A nanobody against a DUF1330 domain-containing protein

The starting design was a nanobody (VHH) of 119 residues, modelled against a largely helical face of a DUF1330 domain-containing protein from Actinomycetes. All structures and binding changes described here were computed, not measured. Residues are numbered sequentially along each chain, without an antibody numbering scheme.

Target sequence: MNIDEREALVLCCLLWAAPGHADDLSDYEDRVLSLLGDHDGAVVHRAIADGEDGRPNEVQIYRFGSRDALESYLSDPRRTAMSEERDRVIARTQLFPIRLTSGGGAS

Starting nanobody: QWQLVESGGGLVQAGGSLRLSCTASGFAVSINSNGWYRQTAGNEREWVAFIFKNGKIIYADSVKGRFTISRDNAKNTVYLQMNSLKPEDTAVYYCATGILRGFKLSDYWGQGTPVTVSS

This is the structural model for those sequences.
Amino acid sequence: MNIDEREALVLCCLLWAAPGHADDLSDYEDRVLSLLGDHDGAVVHRAIADGEDGRPNEVQIYRFGSRDALESYLSDPRRTAMSEERDRVIARTQLFPIRLTSGGGAS
Amino acid sequence: QWQLVESGGGLVQAGGSLRLSCTASGFAVSINSNGWYRQTAGNEREWVAFIFKNGKIIYADSVKGRFTISRDNAKNTVYLQMNSLKPEDTAVYYCATGILRGFKLSDYWGQGTPVTVSS
């Protein structure tokens, strides 16, 4: 019962902006990512890319304390309240679990 | 097959109380997040109260201290107790449940129950 609530989760999110909305996507993400702390979540890394040749405009890596924490963030009605803006500025997202490893330059 | 059914709306005098119910079929409210939203004519739907899967609760500022969300897992039902009602609370009230499958969230909505608060 309570064992799944303890499993930390690391996720990668790829985001593609709608045409002409790369800066708007970043502004939107600034606001929704501010909610992570309310859900036992944090941004580990956030990378901005050029969006060329089918590549995403942003790559974001998150950590959540559990799958339940991820669910609470995704379902937060404050995040849902911005869904019209999200649909206007984001063309596509992908969200999938990952495992972070040590850097290749171990000493 | 998955459904949410709201009930308990009606006409009430200002200062009065109502309890709205949202009964789920096809899935369990206890393992999902649930919330109440409301909509007035000519306006977008706004969130009112939300209970997360882990039991954390949040309220919109306009209803804090007057409304209480709860759920009864045995009855598979989410409630909204609305006290000290004001004419501004007049709206159609909707319940919604977010269900996370894999890493994608889907929202399910009820049909709505109208609430009228007369002065």

The binder sat on the target through CDR2, CDR3 and part of its framework. Its Tyr37, Trp47, Phe50 and Ile58 gathered around target Pro77, its Phe52 lay against target His39, Ser72 and Asp76, and its Lys53 formed salt bridges with target Asp68 and Glu71. In CDR3, Leu100 rested on target Glu71, Leu105 on target Leu74 and Ser75, and Phe103 on a hydrophobic patch. Each trial made one replacement in the best binder so far, called the template, and was judged against it.

In trial 1, the p.Lys56Arg mutant was predicted to bind about as well as the template. In CDR2, Lys56 only brushed target Asp38, and arginine brushed both Asp38 and His39. One long, positive side chain had replaced another at the rim of the interface, and the template stayed as it was.

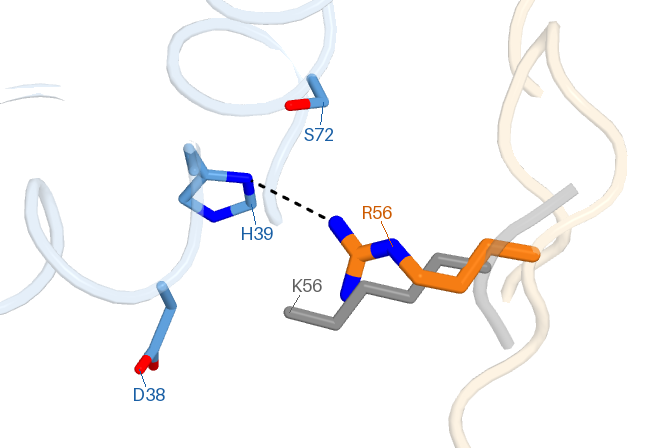
The p.Lys56Arg replacement, with the old side chain in gray, the new one in orange, and target Asp38, His39 and Ser72 in blue. These views use one predicted model apiece and draw its polar contacts as dashes; some don't hold up in repeat predictions, and the text doesn't count them.

Given p.Phe103Ser in trial 2, the model expected diminished binding. The binder's Phe103 had covered target Leu11, Leu70, Leu95 and Pro97, whereas the serine variant could not be placed with confidence. A small, polar side chain presumably could not stand in for a ring on so oily a surface.

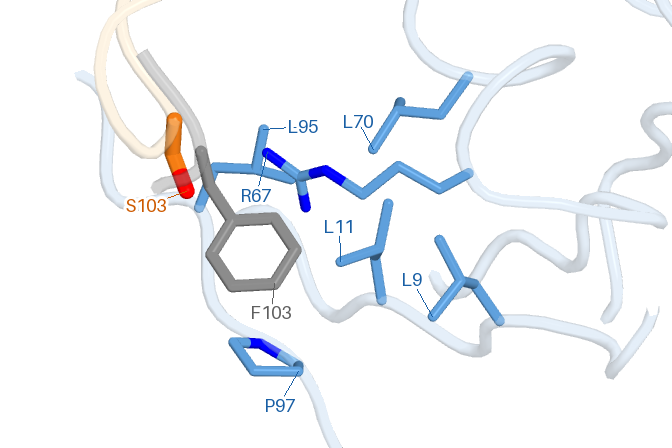
The p.Phe103Ser replacement among target Leu11, Leu70, Leu95 and Pro97.

For the p.Gly102Asp variant of trial 3, the computed strength of binding held roughly steady. In CDR3, Gly102 had made a backbone hydrogen bond to target Arg67, which aspartate merely grazed. Attraction between the opposite charges may have offset the missing bond, although no salt bridge appeared. Glycine was kept.

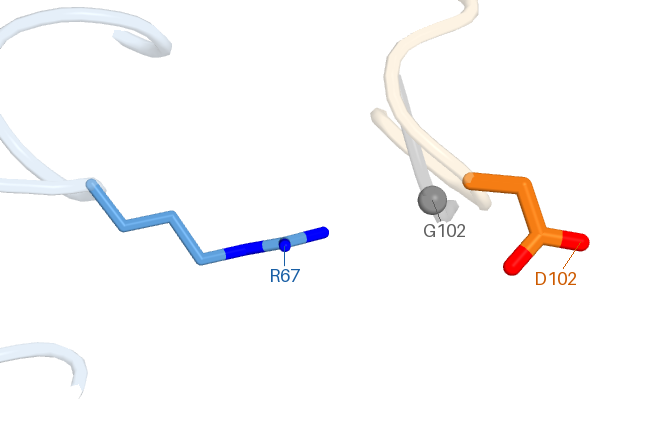
The p.Gly102Asp replacement beside target Arg67.

In trial 4, the p.Phe50Ile variant was predicted to bind far less strongly. The CDR2 ring had lain against target Ser75 and Pro77, and with isoleucine no reliable arrangement of the complex emerged. Aromatic faces pack well against proline, so the position probably needed a flat ring as well as hydrophobicity.

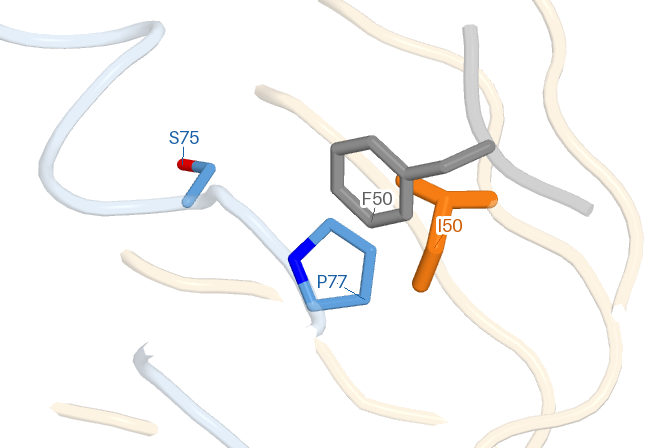
The p.Phe50Ile replacement beside target Ser75 and Pro77.

With p.Leu105Val in trial 5, modelled recognition of the target was about equal to the template's. The shorter side chain still reached target Leu74 but left Ser75. Elsewhere, binder Ile58 gained packing on target Arg78, while binder Lys56 formed a salt bridge with target Asp38 and approached the like charge of Arg78. These shifts may have cancelled, and leucine was retained.

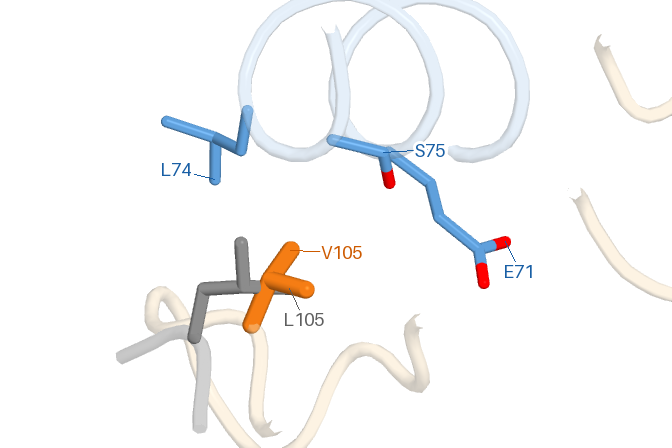
The p.Leu105Val replacement with target Glu71, Leu74 and Ser75.

Trial 6 introduced p.Gly102Trp, and the predicted effect was a looser hold on the target. Where glycine had allowed a backbone hydrogen bond to target Arg67, tryptophan left the binder's placement uncertain. Since aspartate had been tolerated, the likely difficulty was the bulk or nonpolar character of the new side chain.

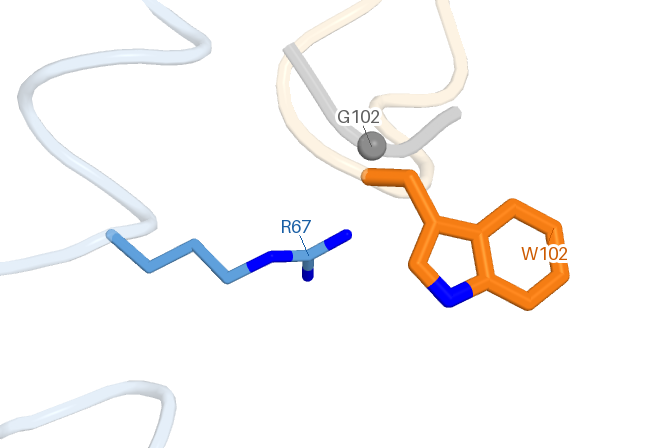
The p.Gly102Trp replacement beside target Arg67.

In trial 7, the p.Leu100Asn mutant was expected to bind less avidly than the template. Binder Leu100 had packed against target Glu71; the variant yielded no trustworthy structure for comparison. Glutamate has a hydrocarbon stem beneath its charge, and leucine may have suited that surface better than a polar amide of similar size.

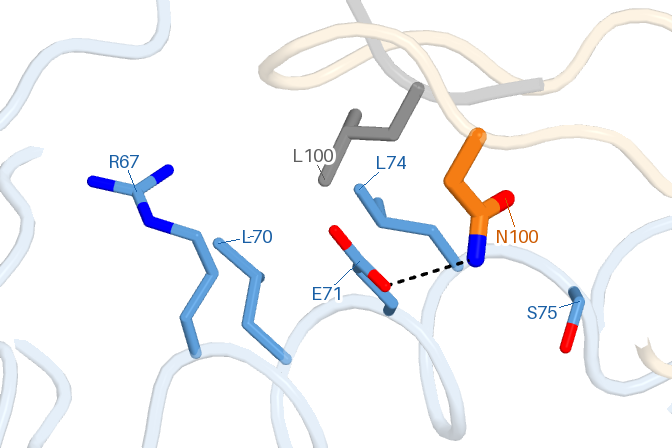
The p.Leu100Asn replacement with target Arg67, Leu70, Glu71, Leu74 and Ser75.

Given p.Arg101Lys in trial 8, the model expected essentially unaltered binding. Arg101 in CDR3 only skimmed target Arg67, and lysine made no lasting contact. The position seemed to contribute little with either basic residue, and the replacement was not carried forward.

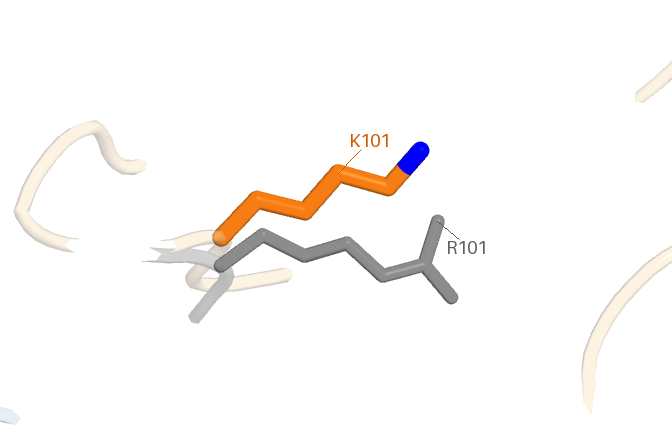
The p.Arg101Lys replacement, with no target residue near enough to be drawn.

For the p.Phe50Tyr variant of trial 9, the predicted strength of binding persisted. Tyrosine rested on target Ser75 and Pro77 as phenylalanine had. Around it, binder Lys53 gained packing on target Glu71 and binder Ile58 on target Arg78, while binder Tyr37 left Pro77 and binder Lys56 neared the positive Arg78. Set beside the isoleucine result, this suggested that the ring mattered and the hydroxyl was optional. The starting design remained the template.

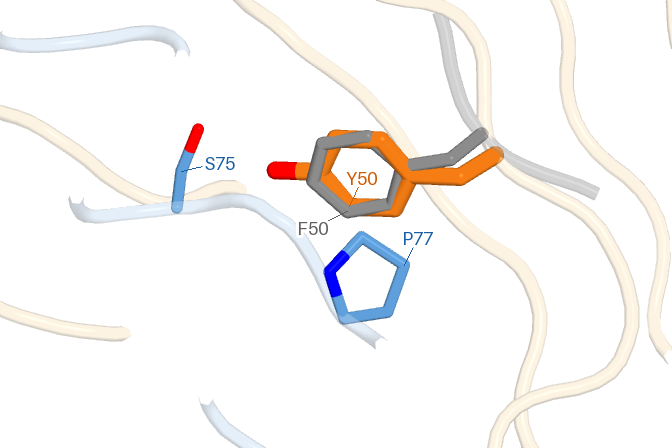
The p.Phe50Tyr replacement beside target Ser75 and Pro77.

In trial 10, the p.Gly98Phe variant was predicted to bind far more strongly. Gly98, near the beginning of CDR3, had made no steady contact, but phenylalanine reached target Ser75. Binder Leu100 also gained packing on target Leu70 and a backbone hydrogen bond to target Glu71, although binder Tyr37 lost target Pro77 and binder Phe103 lost target Leu95. The ring plausibly filled empty space against the helix, and removing a flexible glycine may have steadied the loop. This variant became the template.

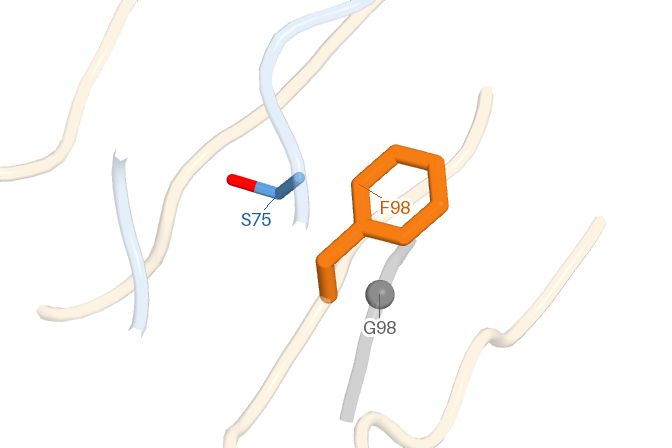
The p.Gly98Phe replacement beside target Ser75.

With p.Leu105His in trial 11, computed recognition of the target was far poorer than in the new template. Histidine still touched target Leu74 and traded packing on Ser75 for a hydrogen bond. Binder Trp47 lost target Arg78, while binder Leu100 gained Leu74 and moved its backbone hydrogen bond from target Glu71 to Arg67. These contacts did not readily explain so large a fall. Perhaps burying a polar ring beside Leu74 cost more than its hydrogen bond returned, a penalty that valine had not faced.

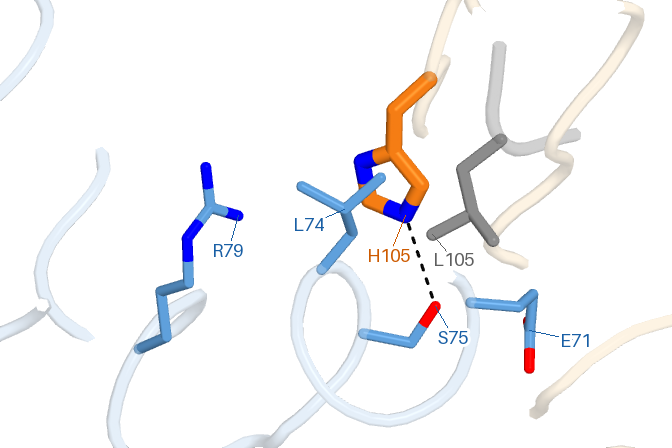
The p.Leu105His replacement with target Glu71, Leu74, Ser75 and Arg79.

Trial 12 introduced p.Gly102Leu, and the modelled hold on the target loosened. The backbone hydrogen bond to target Arg67 disappeared, and leucine found no stable contact in exchange. Together with tryptophan and aspartate, this suggested that large, hydrophobic side chains were ill suited beside the arginine, whereas a small acidic one could be accommodated.

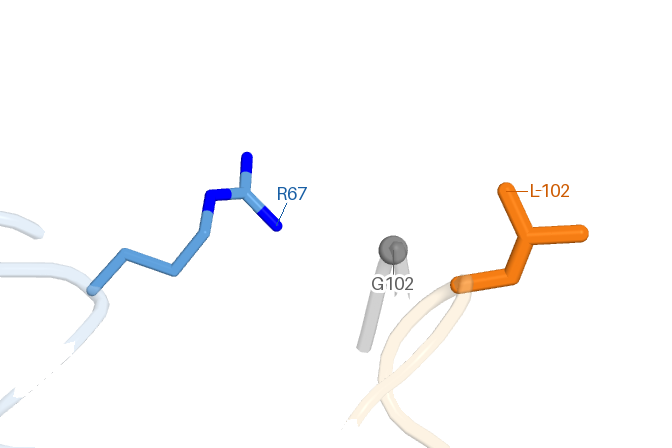
The p.Gly102Leu replacement beside target Arg67.

In trial 13, the p.Phe52Tyr mutant was predicted to bind less avidly than the template. The CDR2 ring kept its packing on target His39, Ser72 and Asp76 and added a hydrogen bond to Asp76, while binder Leu100 gained a backbone hydrogen bond to target Arg67. The contacts alone did not account for the decline. A hydroxyl must shed water to enter an interface, and that cost may have exceeded the gain.

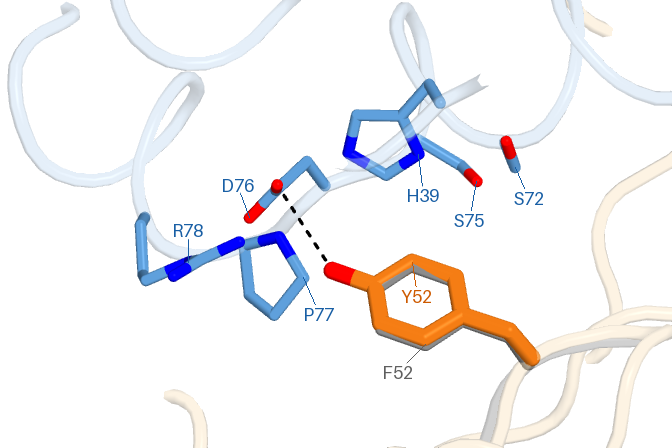
The p.Phe52Tyr replacement with target His39, Ser72, Asp76 and their neighbors.

Given p.Phe103Trp in trial 14, the model expected much the same binding. Tryptophan kept target Leu11, Leu70 and Pro97 and extended to Leu9, and binder Leu100 again gained a backbone hydrogen bond to target Arg67. The patch apparently had room for a larger aromatic group without rewarding it, so phenylalanine stayed.

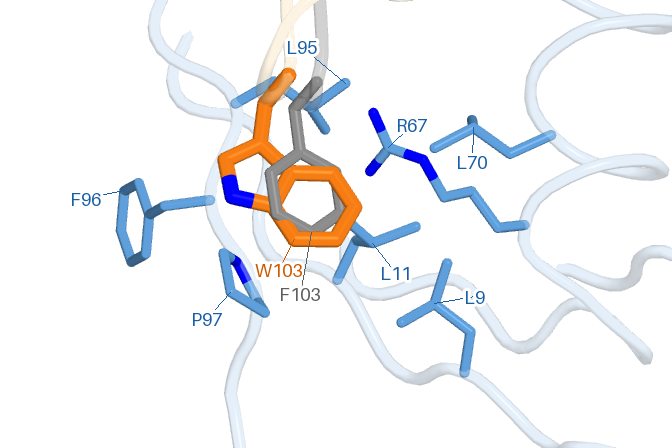
The p.Phe103Trp replacement among target Leu9, Leu11, Leu70 and Pro97.

For the p.Asn32Gly variant of trial 15, the computed strength of binding grew. Neither residue at this CDR1 position made a steady contact with the target. However, the neighboring binder Ser33 gained a hydrogen bond to target Glu71, which gave up its salt bridge with binder Lys53 and its backbone hydrogen bond with binder Leu100. The effect was probably indirect, with glycine's backbone freedom letting Ser33 settle against the glutamate. This variant, which also carried p.Gly98Phe, became the template.

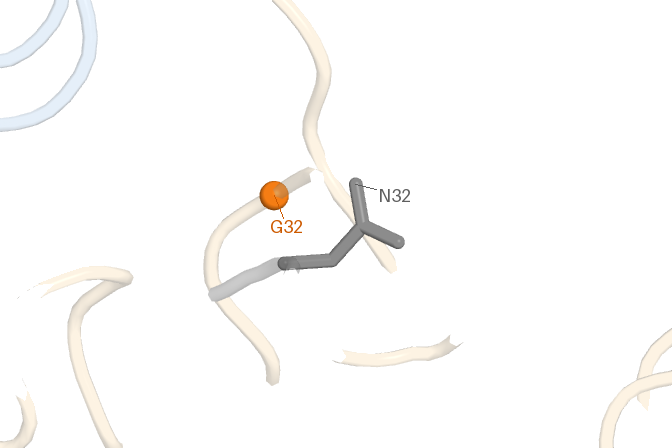
The p.Asn32Gly replacement, with no target residue near enough to be drawn.

In trial 16, the p.Phe52Ser variant was expected to bind less strongly. Where the ring had covered target His39, Ser72 and Asp76, serine scarcely reached Ser72. Binder Lys56 came to rest on target Asp38 and His39, but binder Ile58 lost target Pro77. Lost packing was the likely cause, and neither hydroxyl-bearing residue tried here had matched phenylalanine.

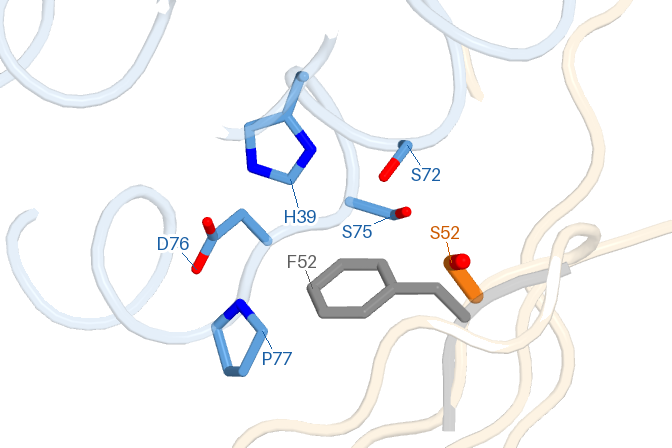
The p.Phe52Ser replacement with target His39, Ser72, Ser75, Asp76 and Pro77.

With p.Leu100Ser in trial 17, predicted recognition of the target was poorer than in the template. By then binder Leu100 spanned target Arg67, Leu70 and Glu71. Serine kept only Glu71, and the hydrogen bond from binder Ser33 to that glutamate was lost. As with asparagine, a polar residue seemed a poor substitute for leucine along this helix.

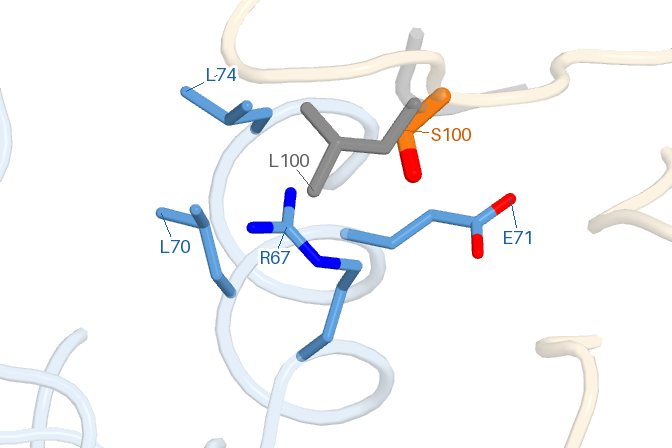
The p.Leu100Ser replacement with target Arg67, Leu70, Glu71 and Leu74.

Trial 18 introduced p.Ile99Val, and the modelled hold on the target was neither appreciably tighter nor looser. Both CDR3 residues made only glancing contact with target Glu71, so shortening the side chain presumably removed little from the interface. The template was unchanged.

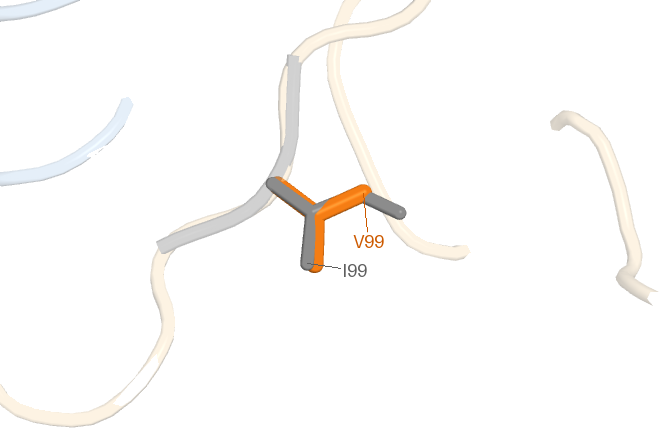
The p.Ile99Val replacement, with no target residue near enough to be drawn.

The best design of the series carried p.Gly98Phe and p.Asn32Gly. It was predicted to bind far better than the starting design, and its interface was modelled with confidence.

Final nanobody: QWQLVESGGGLVQAGGSLRLSCTASGFAVSIGSNGWYRQTAGNEREWVAFIFKNGKIIYADSVKGRFTISRDNAKNTVYLQMNSLKPEDTAVYYCATFILRGFKLSDYWGQGTPVTVSS

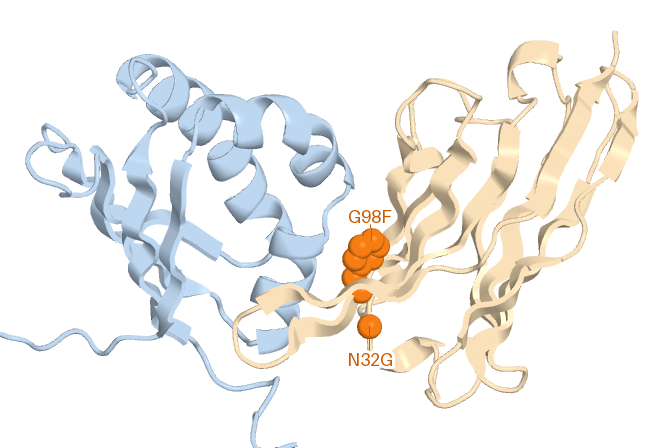
The whole final complex, with the target in pale blue, the binder in pale orange, and the p.Asn32Gly and p.Gly98Phe replacements as orange spheres.

Against this target, the predictions favored nonpolar packing along the helix from Arg67 to Ser75 and on the surfaces beside it. In the binder's CDR3, that meant Phe98 against target Ser75, Leu100 along the helix, leucine or valine at 105 beside target Leu74, and phenylalanine or tryptophan at 103 over target Leu11, Leu70 and Pro97. In CDR2, it meant phenylalanine at 52 and either phenylalanine or tyrosine at 50, joining binder Trp47 and Ile58 around target Pro77. Glycine was favored at binder position 32, where it accompanied a hydrogen bond from Ser33 to target Glu71. Binder Lys53 paired with target Asp68 but was never varied, and conservative replacements at binder positions 56, 99 and 101 made little predicted difference.

In the binder, the predictions disfavored small polar residues at 52, 100 and 103, isoleucine at 50, and bulky hydrophobic residues at 102, where glycine or aspartate served. They also disfavored tyrosine at 52 and histidine at 105, even though each added a hydrogen bond: at those positions, a nonpolar side chain that fitted was expected to be worth more.